# A Helical Minibinder at the Aromatic Surface of a DUF2147 Protein

The binder covered a patch of strands and loops near the C-terminus of its target, a DUF2147 domain-containing protein from Sphingobacteriaceae. Tryptophans, phenylalanines and a leucine made much of this surface hydrophobic, with basic and polar side chains among them.

Target sequence: MGIKNHFMSQFLRFCICLLCCTQSFVAFSFQSEDDILGTWVSEKKNVVINVYKDKGEFRAKILWFNDRDDPSQPRATRKDIHNPDESLRDRLIIGMDVLEGLTFNPKSHRWEKGKIYDPRHGKYWSSVVYFNKKNQMEVKGYWKFEFLSQTLAFDRYKK

Starting binder, 63 residues in three helices: NNLSLAELQREVLAELRPKVKEKAGSEKMREEVYEELAEMIKFKVKDGYTVDEAVEKLKNMMS

This is the structural model for those sequences.
């Protein structure tokens, strides 16, 4: 009983792997650029973003964020008060773009040349996006020196 | 802990100097790296980390 189930599990896993290799090979050819589209939740579950394509670039907007850091400014009405551009300070954080300018590089398999905006500190970062070993969408931000980078991992949002 | 930029740079230099010298080959580049590190520490402290926690995270970031 246990040996038979073990062999069937390994055989099925082997067959699925072969089929997945052929199907995955075809799937990679058709979809790699658009793999970051959709709704994503940060690993710490404190922000939700929607990645979308516009005018040949990938962008992302904030759909939700944890507002416990400042209860006097709840999520629904919190404004972008730290923005270096005074004309933008009255905008709501919900719905604003936080990633922009990303373009896919098929040689590196990364979305590159982007910019990320951190409304908590009113700071812009250079941005690169890629999938990490856990198959999470990882957003890397840095100012001038890439070795001084910070990363945020995102899981695909599931209802 | 409301630390000045100068105090943050002193803390960064004491703990981070060997790694910065490894990563940045010129004095001008090292000065720019220290300025970024000090700003990163300021943000981490504003976010609730202690200075020691912030420095340790930056050391690991440069590993």
């Amino acid at each position: 009983m246990g040996i038979k189930n073990h062999f069937m599990s390994q055989f099925l896993r082997f067959c699925i792997c072969l089929l997945c290799c052929t199907q995955s090979f075809v799937a990679f050819s058709f979809q790699s650029e658009d793999d970051i589209l959709g709704t994503w939740v940060s690993e710490k579950k404190n922000v939700v973003i929607n990645v979308y394509k516009d005018k040949g670039e990938f962008r992302a907007k904030i759909l939700w964020f944890n507002d416990r850091d400042d209860p006097s400014q709840p999520r629904a009405t919190r404004k972008d008060i730290h923005n270096p551009d005074e004309s933008l300070r009255d905008r709501l954080i919900i719905g604003m773009d936080v990633l922009e300018g990303l373009t896919f590089n098929p040689k590196s398999h990364r979305w590159e040349k982007g910019k990320i905006y951190d409304p908590r500190h009113g700071k812009y970062w250079s941005s690169v996006v890629y999938f990490n070993k856990k198959n999470q969408m990882e957003v890397k931000g840095y100012w001038k020196f890439e070795f001084l980078s910070q990363t945020l991992a995102f899981d695909r949002y599931k209802k | 802990n409301n630390l000045s930029l100068a105090e943050l740079q002193r803390e960064v230099l004491a703990e981070l100097r060997p790694k910065v010298k490894e990563k940045a080959g010129s004095e001008k580049m090292r000065e720019e790296v220290y300025e970024e590190l000090a700003e990163m520490i300021k943000f981490k402290v504003k976010d609730g980390y202690t200075v020691d926690e912030a420095v340790e995270k930056l050391k690991n970031m440069m590993s």

All structures were modeled, and the effects on binding are computed estimates that have not been tested by experiment. Each variant was made from the running best, initially the starting binder, and compared with it.

## The flanking contacts

The first variant combined K23Q and D47I. Lys23, in the binder's first helix, lay against target Phe147, while Asp47, in the second, formed a salt bridge with target Arg120 and a hydrogen bond with His121. The models indicated that these substitutions would probably compromise binding. Gln23 still met Phe147 and Ile47 touched His121, but both polar links were gone. Their loss was a plausible cause, though the substitutions were not separated.

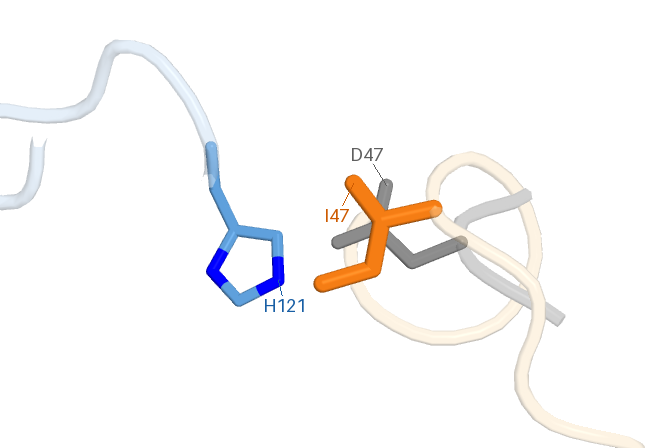
D47I beside target His121, with the old binder laid onto the new pose; in the close-ups, old side chains are gray, new ones orange and target residues blue. Only one of the repeated predictions is pictured each time, with dashes for its possible hydrogen bonds; some don't hold up in repeat predictions, and the text doesn't count them.

M61F altered the third helix, where the binder's Met61 rested on target Leu148, Ser149 and Gln150. It was predicted to weaken binding. The complex could no longer be modeled with confidence, perhaps because a rigid ring could not follow the surface as flexible methionine did.

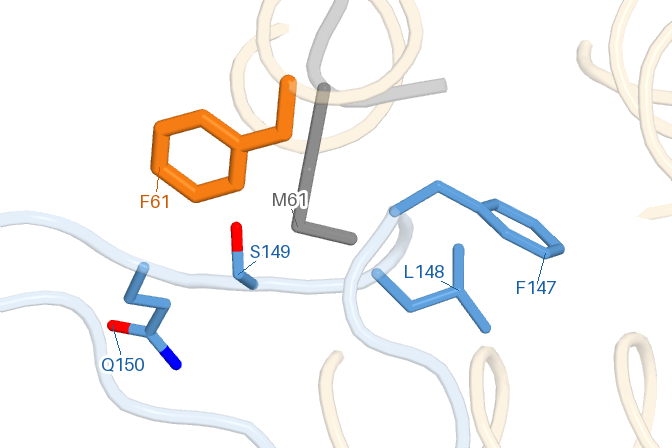
M61F near target Phe147, Leu148, Ser149 and Gln150.

V33M, K44Y, D47G and M61T came together. Besides the Asp47 and Met61 contacts, they affected binder Val33, which lay on target Phe145 and Phe147, and Lys44, which grazed target Gln150. The probable result was a severe impairment. No reliable arrangement emerged, and no single substitution could be blamed.

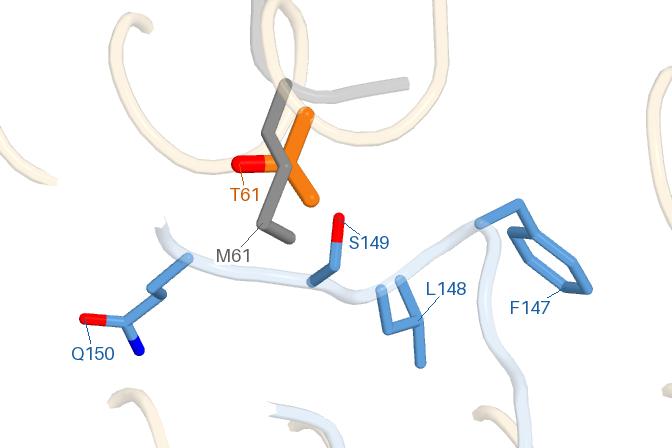
M61T with target Phe147 and Leu148 through Gln150, the variant laid onto the earlier design's pose.

K23L placed leucine where the binder's lysine met target Phe147. Scoring put its predicted binding below the running best. Leu23 kept that contact, while binder Glu36 lost touch with target Phe145. Greater hydrophobicity was apparently no advantage here, although the contacts did not make clear why.

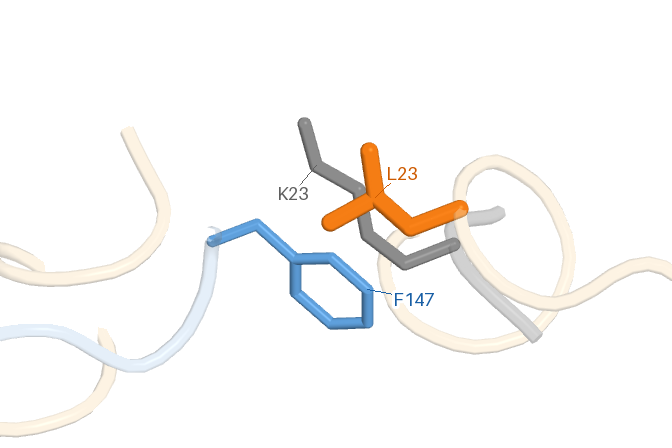
K23L beside target Phe147.

K23S shortened the same side chain next to target Phe147. With serine there, binding would probably be poorer. The binder's placement became uncertain. Taken with the glutamine and leucine variants, this suggested that lysine's long reach, its charge or both were useful.

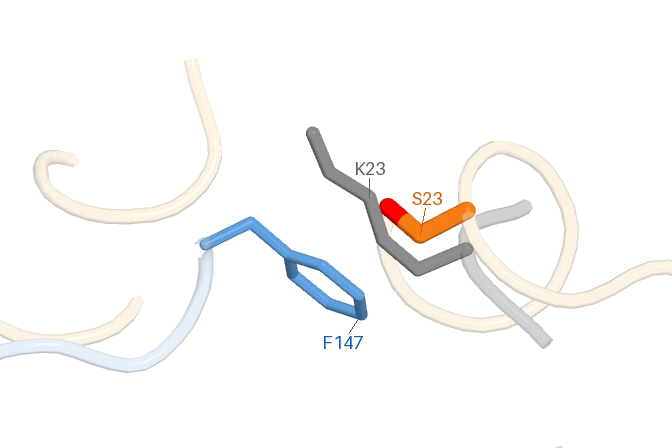
K23S beside target Phe147.

## The second helix and its neighbor

The next variant carried E36V, L37Q, E39D and E53D. Binder Glu36 touched target Trp143, Phe145 and Leu148 and hydrogen-bonded to the backbone of Lys144. Leu37 brushed target Leu148, Glu39 lay against Trp143, and Glu53 had no lasting contact. The set was predicted to weaken binding greatly, and it gave no dependable complex. Valine and aspartate both favor helices less than glutamate does, which may have contributed.

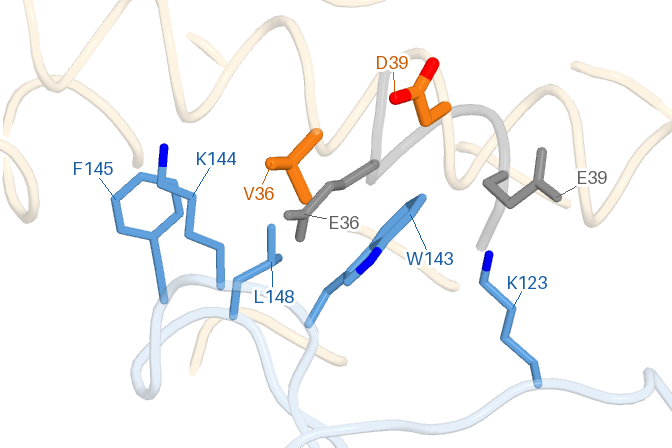
E36V and E39D with target Lys123, Trp143, Lys144, Phe145 and Leu148.

M61E put a charge where the binder's methionine covered target Leu148 through Gln150. Impaired binding was the probable result. Glu61 only skimmed Phe147, Ser149 and Gln150 and left Leu148, as might be expected of a carboxylate that is costly to withdraw from water.

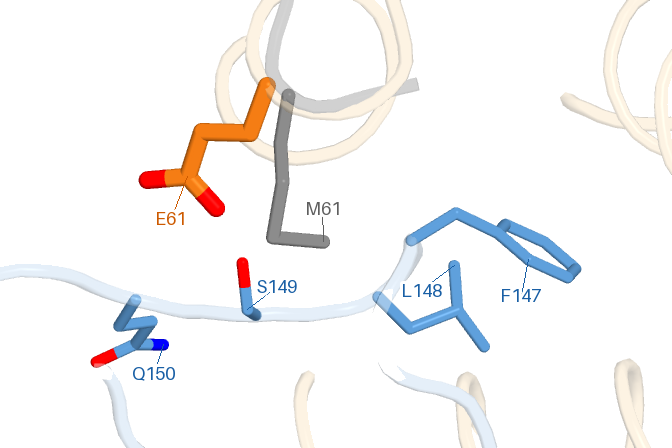
M61E near target Phe147, Leu148, Ser149 and Gln150.

L37R and E39L replaced the binder residues that brushed target Leu148 and lay against Trp143, respectively. In predicted binding, the pair fell far below the running best. Its position on the target was unresolved. Arginine may have been unwelcome beside a hydrophobic patch, but the loss of glutamate near basic target residues could also have mattered.

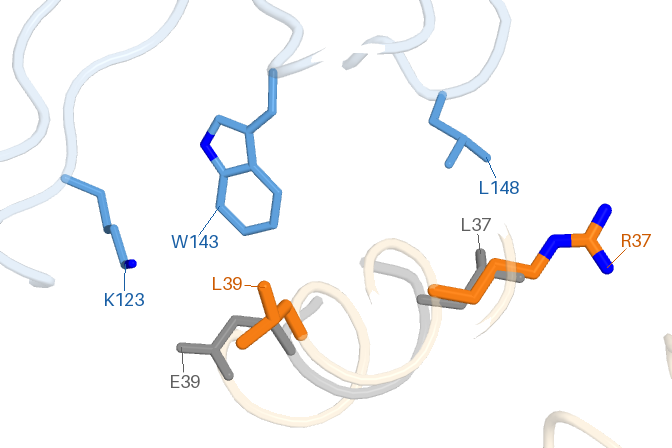
L37R and E39L with target Lys123, Trp143 and Leu148, the variant laid onto the earlier design's pose.

K44I replaced the binder lysine that grazed target Gln150. Binding would probably be much improved, and this variant became the running best. Ile44 itself made no persistent target contact. Instead, binder Met61 reached target Trp125 and gained a backbone-to-backbone hydrogen bond with Ser149, while contacts of Glu36 with target Phe145 and of Phe43 with target Lys123 lapsed. The benefit seemed indirect: isoleucine may have helped seat the third helix, or removed a positive charge near a basic surface.

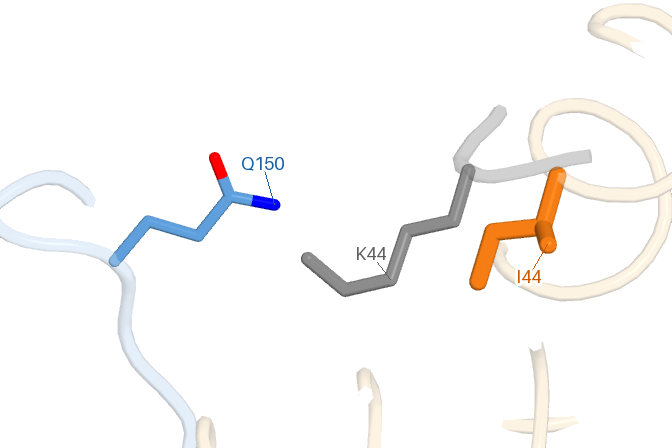
K44I near target Gln150.

## The face over the tryptophans

R17E, V33L, E36A and M40L were introduced together. Binder Arg17 had no regular target contact, and Val33 met target Phe145 and Phe147. Glu36 touched Trp143 and Leu148 and bonded to the Lys144 backbone, while Met40 covered Trp125, Trp143 and Leu148. The combination was predicted to strengthen binding and was carried forward.

Both new leucines kept their predecessors' partners, Ala36 touched target Lys144, and Glu17 stayed clear. Binder Glu39 gained a hydrogen bond to Trp143 and a salt bridge with Lys144, which binder Glu32 relinquished, and Met29 gained contact with Phe147. Alanine may have made room for this rearrangement, but the credit belonged to the set.

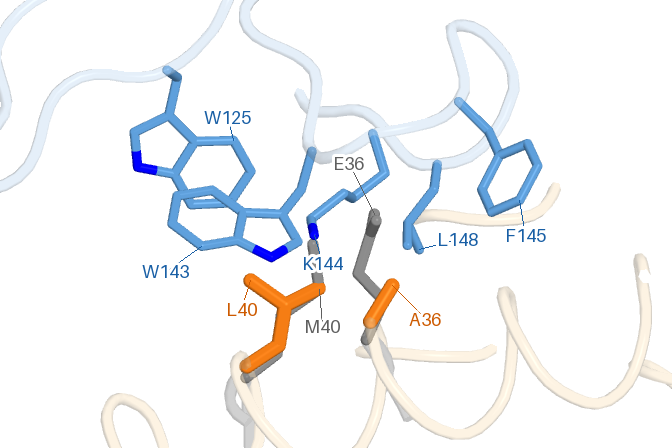
M40L and E36A with target Trp125, Trp143, Lys144, Phe145 and Leu148.

A36I enlarged the binder side chain now touching target Lys144. Its probable effect was a large loss of binding. No trustworthy complex was obtained. Since glutamate had once fitted here, size alone was an incomplete explanation; branching close to the backbone may have crowded the target or strained the helix.

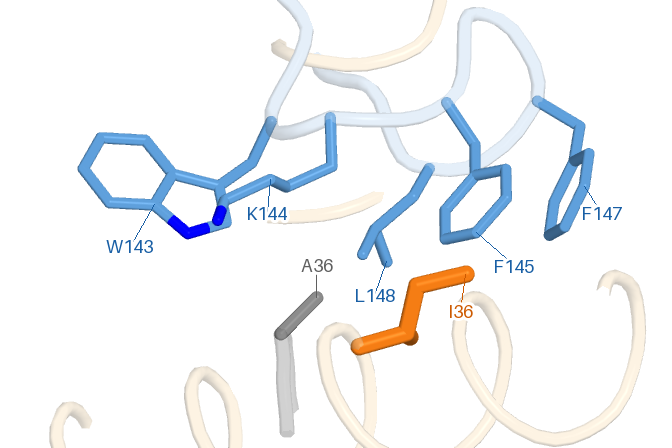
A36I with target Trp143, Lys144, Phe145, Phe147 and Leu148, the variant laid onto the earlier design's pose.

A36Q and D47T changed that same alanine and the binder aspartate hydrogen-bonded to target His121. The pair scored far below the running best in predicted binding. The models settled on no clear placement. Glutamine might have crowded the rearranged interface, or threonine might have failed to replace the carboxylate.

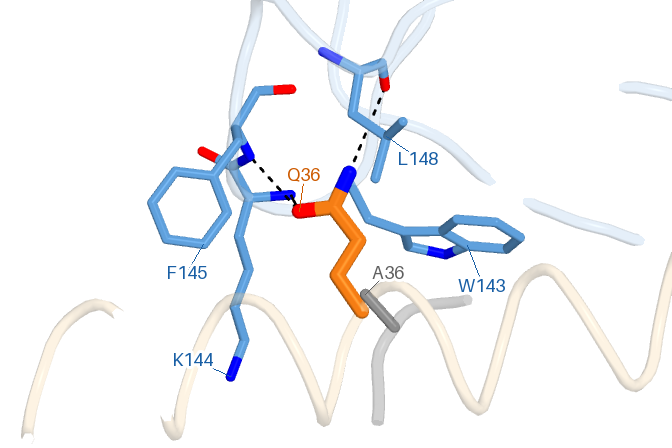
A36Q with target Trp143, Lys144, Phe145 and Leu148.

M61L exchanged one hydrophobic residue for another. Binder Met61 now touched target Trp125 and Leu148 through Gln150, and made the backbone bond to Ser149. With leucine, binding would probably be badly compromised. Leu61 retained only Leu148. Binder Met62 picked up target Phe147, but Met29 lost it, and Glu39 lost its polar links to Trp143 and Lys144. The site appeared to need methionine's slender shape as well as its hydrophobicity.

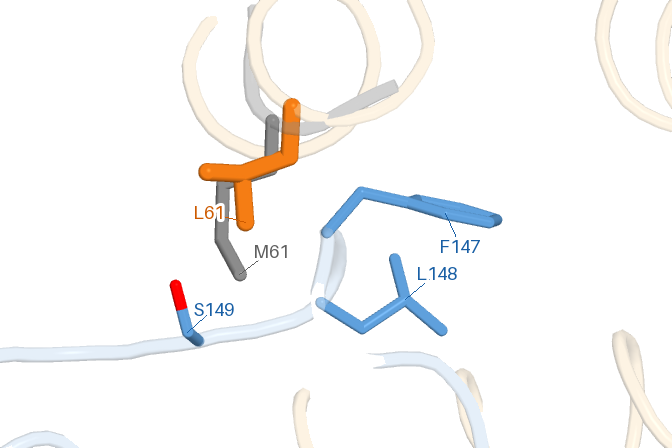
M61L with target Phe147, Leu148 and Ser149, the old binder laid onto the new pose.

F43M and V45K both lay in the second helix, where Phe43 met target His121, Lys123 and Trp143 and Val45 had no sustained target contact. They were predicted to strengthen binding, and both entered the running best. Met43 kept the same partners, and Lys45 did not engage the target. The contacts therefore left the gain unexplained; a more adaptable side chain at 43 and a better helix former at 45 were both possibilities.

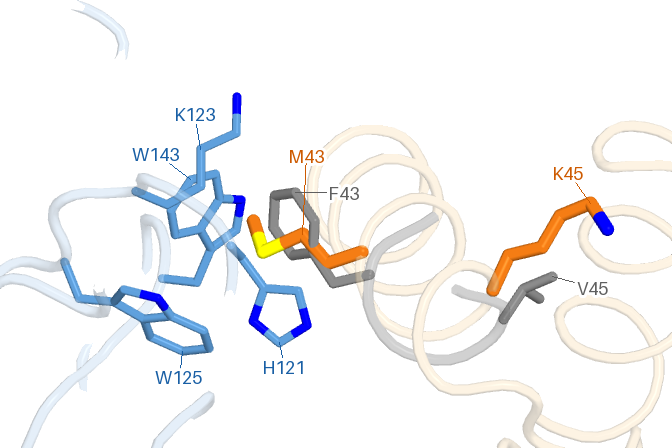
F43M and V45K with target His121, Lys123, Trp125 and Trp143.

## Along the hydrophobic patch and its rim

L33Q, L37F, K46P and D47T formed the next variant. Binder Leu33 lay on target Phe145 and Phe147, Leu37 on Leu148, and Asp47 engaged Arg120 and His121; Lys46 had no stable partner on the target. A marked impairment was the probable outcome. The binding geometry was uncertain. Proline could have disrupted the helix, while glutamine and threonine could have cost hydrophobic and ionic contacts.

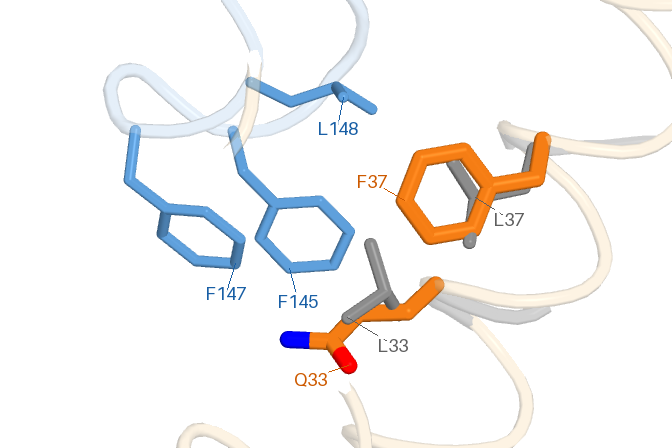
L33Q and L37F with target Phe145, Phe147 and Leu148, the variant laid onto the earlier design's pose.

A36V, K46S, D47H and M61Q altered the noncontacting Lys46 and the binder's contacts with target Lys144, with Arg120 and His121, and with the surface around Trp125 and Ser149. Scoring placed predicted binding far beneath the running best. No convincing complex formed in the models, and with so much of the interface changed, the cause could not be assigned.

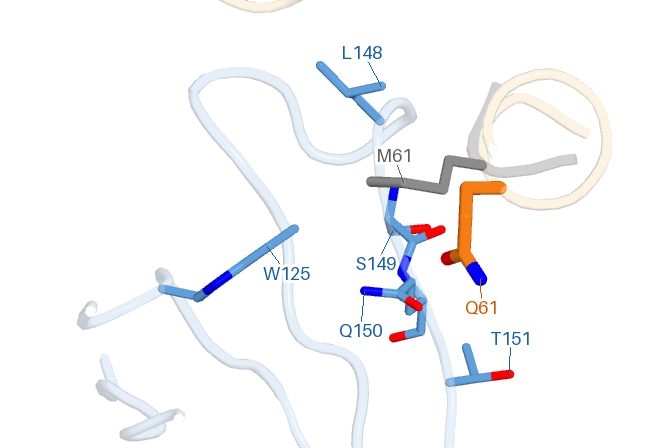
M61Q with target Trp125 and Leu148 through Thr151, the variant laid onto the earlier design's pose.

M61N put a short amide in place of the binder methionine spanning target Trp125 and Leu148 through Gln150. Binding would probably be much weaker. The binder could not be placed reliably. Asparagine likely lacked both the reach and the nonpolar surface that this site favored.

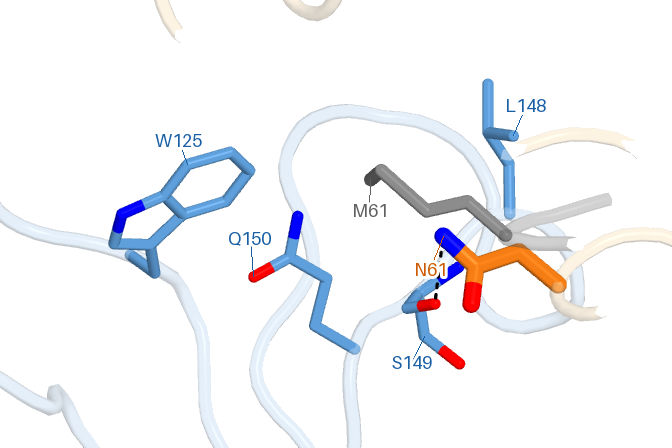
M61N with target Trp125, Leu148, Ser149 and Gln150.

L33K introduced a charge where the binder's leucine met target Phe145 and Phe147. It was predicted to weaken binding sharply. Lys33 still touched both rings, and binder Ala36 and Met62 gained contacts with Phe145 and Phe147, respectively, but Met29 lost both. Lysine may have displaced this neighbor while bringing its amino group into poorly hydrated surroundings.

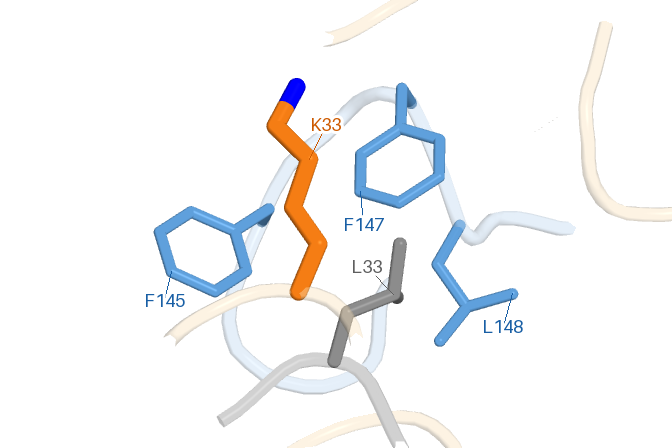
L33K with target Phe145, Phe147 and Leu148.

A36G and D47P removed the binder's methyl group beside target Lys144 and its carboxylate beside Arg120 and His121. The probable consequence was a severe impairment. The modeled complex was unreliable. Glycine loosens helices and proline lacks a backbone amide hydrogen, so either might have unsettled the second helix, quite apart from the contacts at stake.

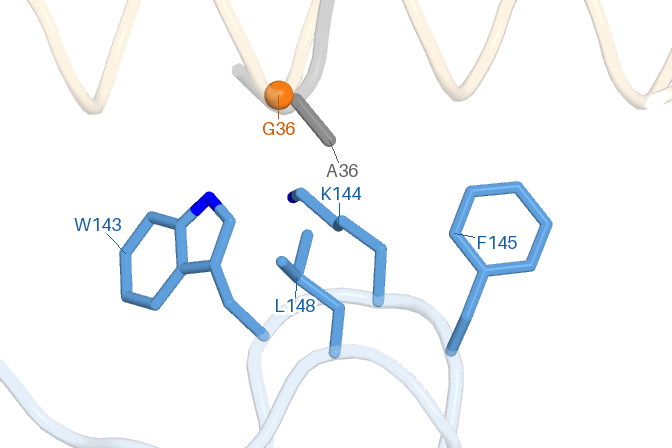
A36G with target Trp143, Lys144, Phe145 and Leu148, the variant laid onto the earlier design's pose.

## The interface as a whole

The best design overall carried R17E, V33L, E36A, M40L, F43M, K44I and V45K. Its interface was modeled with confidence, and its predicted binding was far better than that of the starting binder.

Final sequence: NNLSLAELQREVLAELEPKVKEKAGSEKMREELYEALAELIKMIKKDGYTVDEAVEKLKNMMS

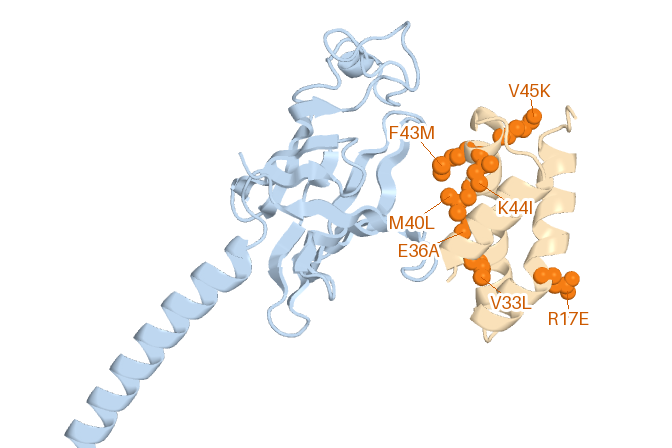
The final complex, with the target pale blue, the binder pale orange and side chains that differ from the start shown as orange spheres.

The predictions favored a nonpolar face on the binder's second helix: Met29 and Leu33 over target Phe145 and Phe147, Leu37 against Leu148, Leu40 across Trp125, Trp143 and Leu148, and Met43 beside His121, Lys123 and Trp143. Small Ala36 suited the approach to target Lys144, although its benefit was never isolated. Isoleucine at 44 was favored over lysine despite making no lasting target contact.

The clearest predicted preference was for methionine at binder position 61, lying along target Trp125 and Leu148 through Gln150 with its backbone bonded to Ser149. Aromatic, branched, acidic and short polar replacements each fared worse on their own.

Around this center, the models favored long Lys23 against target Phe147, acidic Glu39 at Trp143 and Lys144, and acidic Asp47 at Arg120 and His121, though the two acids were only ever changed alongside other residues. Binder Lys57 added a hydrogen bond to target Gln150. The predictions argued against a positive charge at 33, a bulky branched residue at 36 and, less directly, polar replacements at 37 or glycine and proline within the second helix.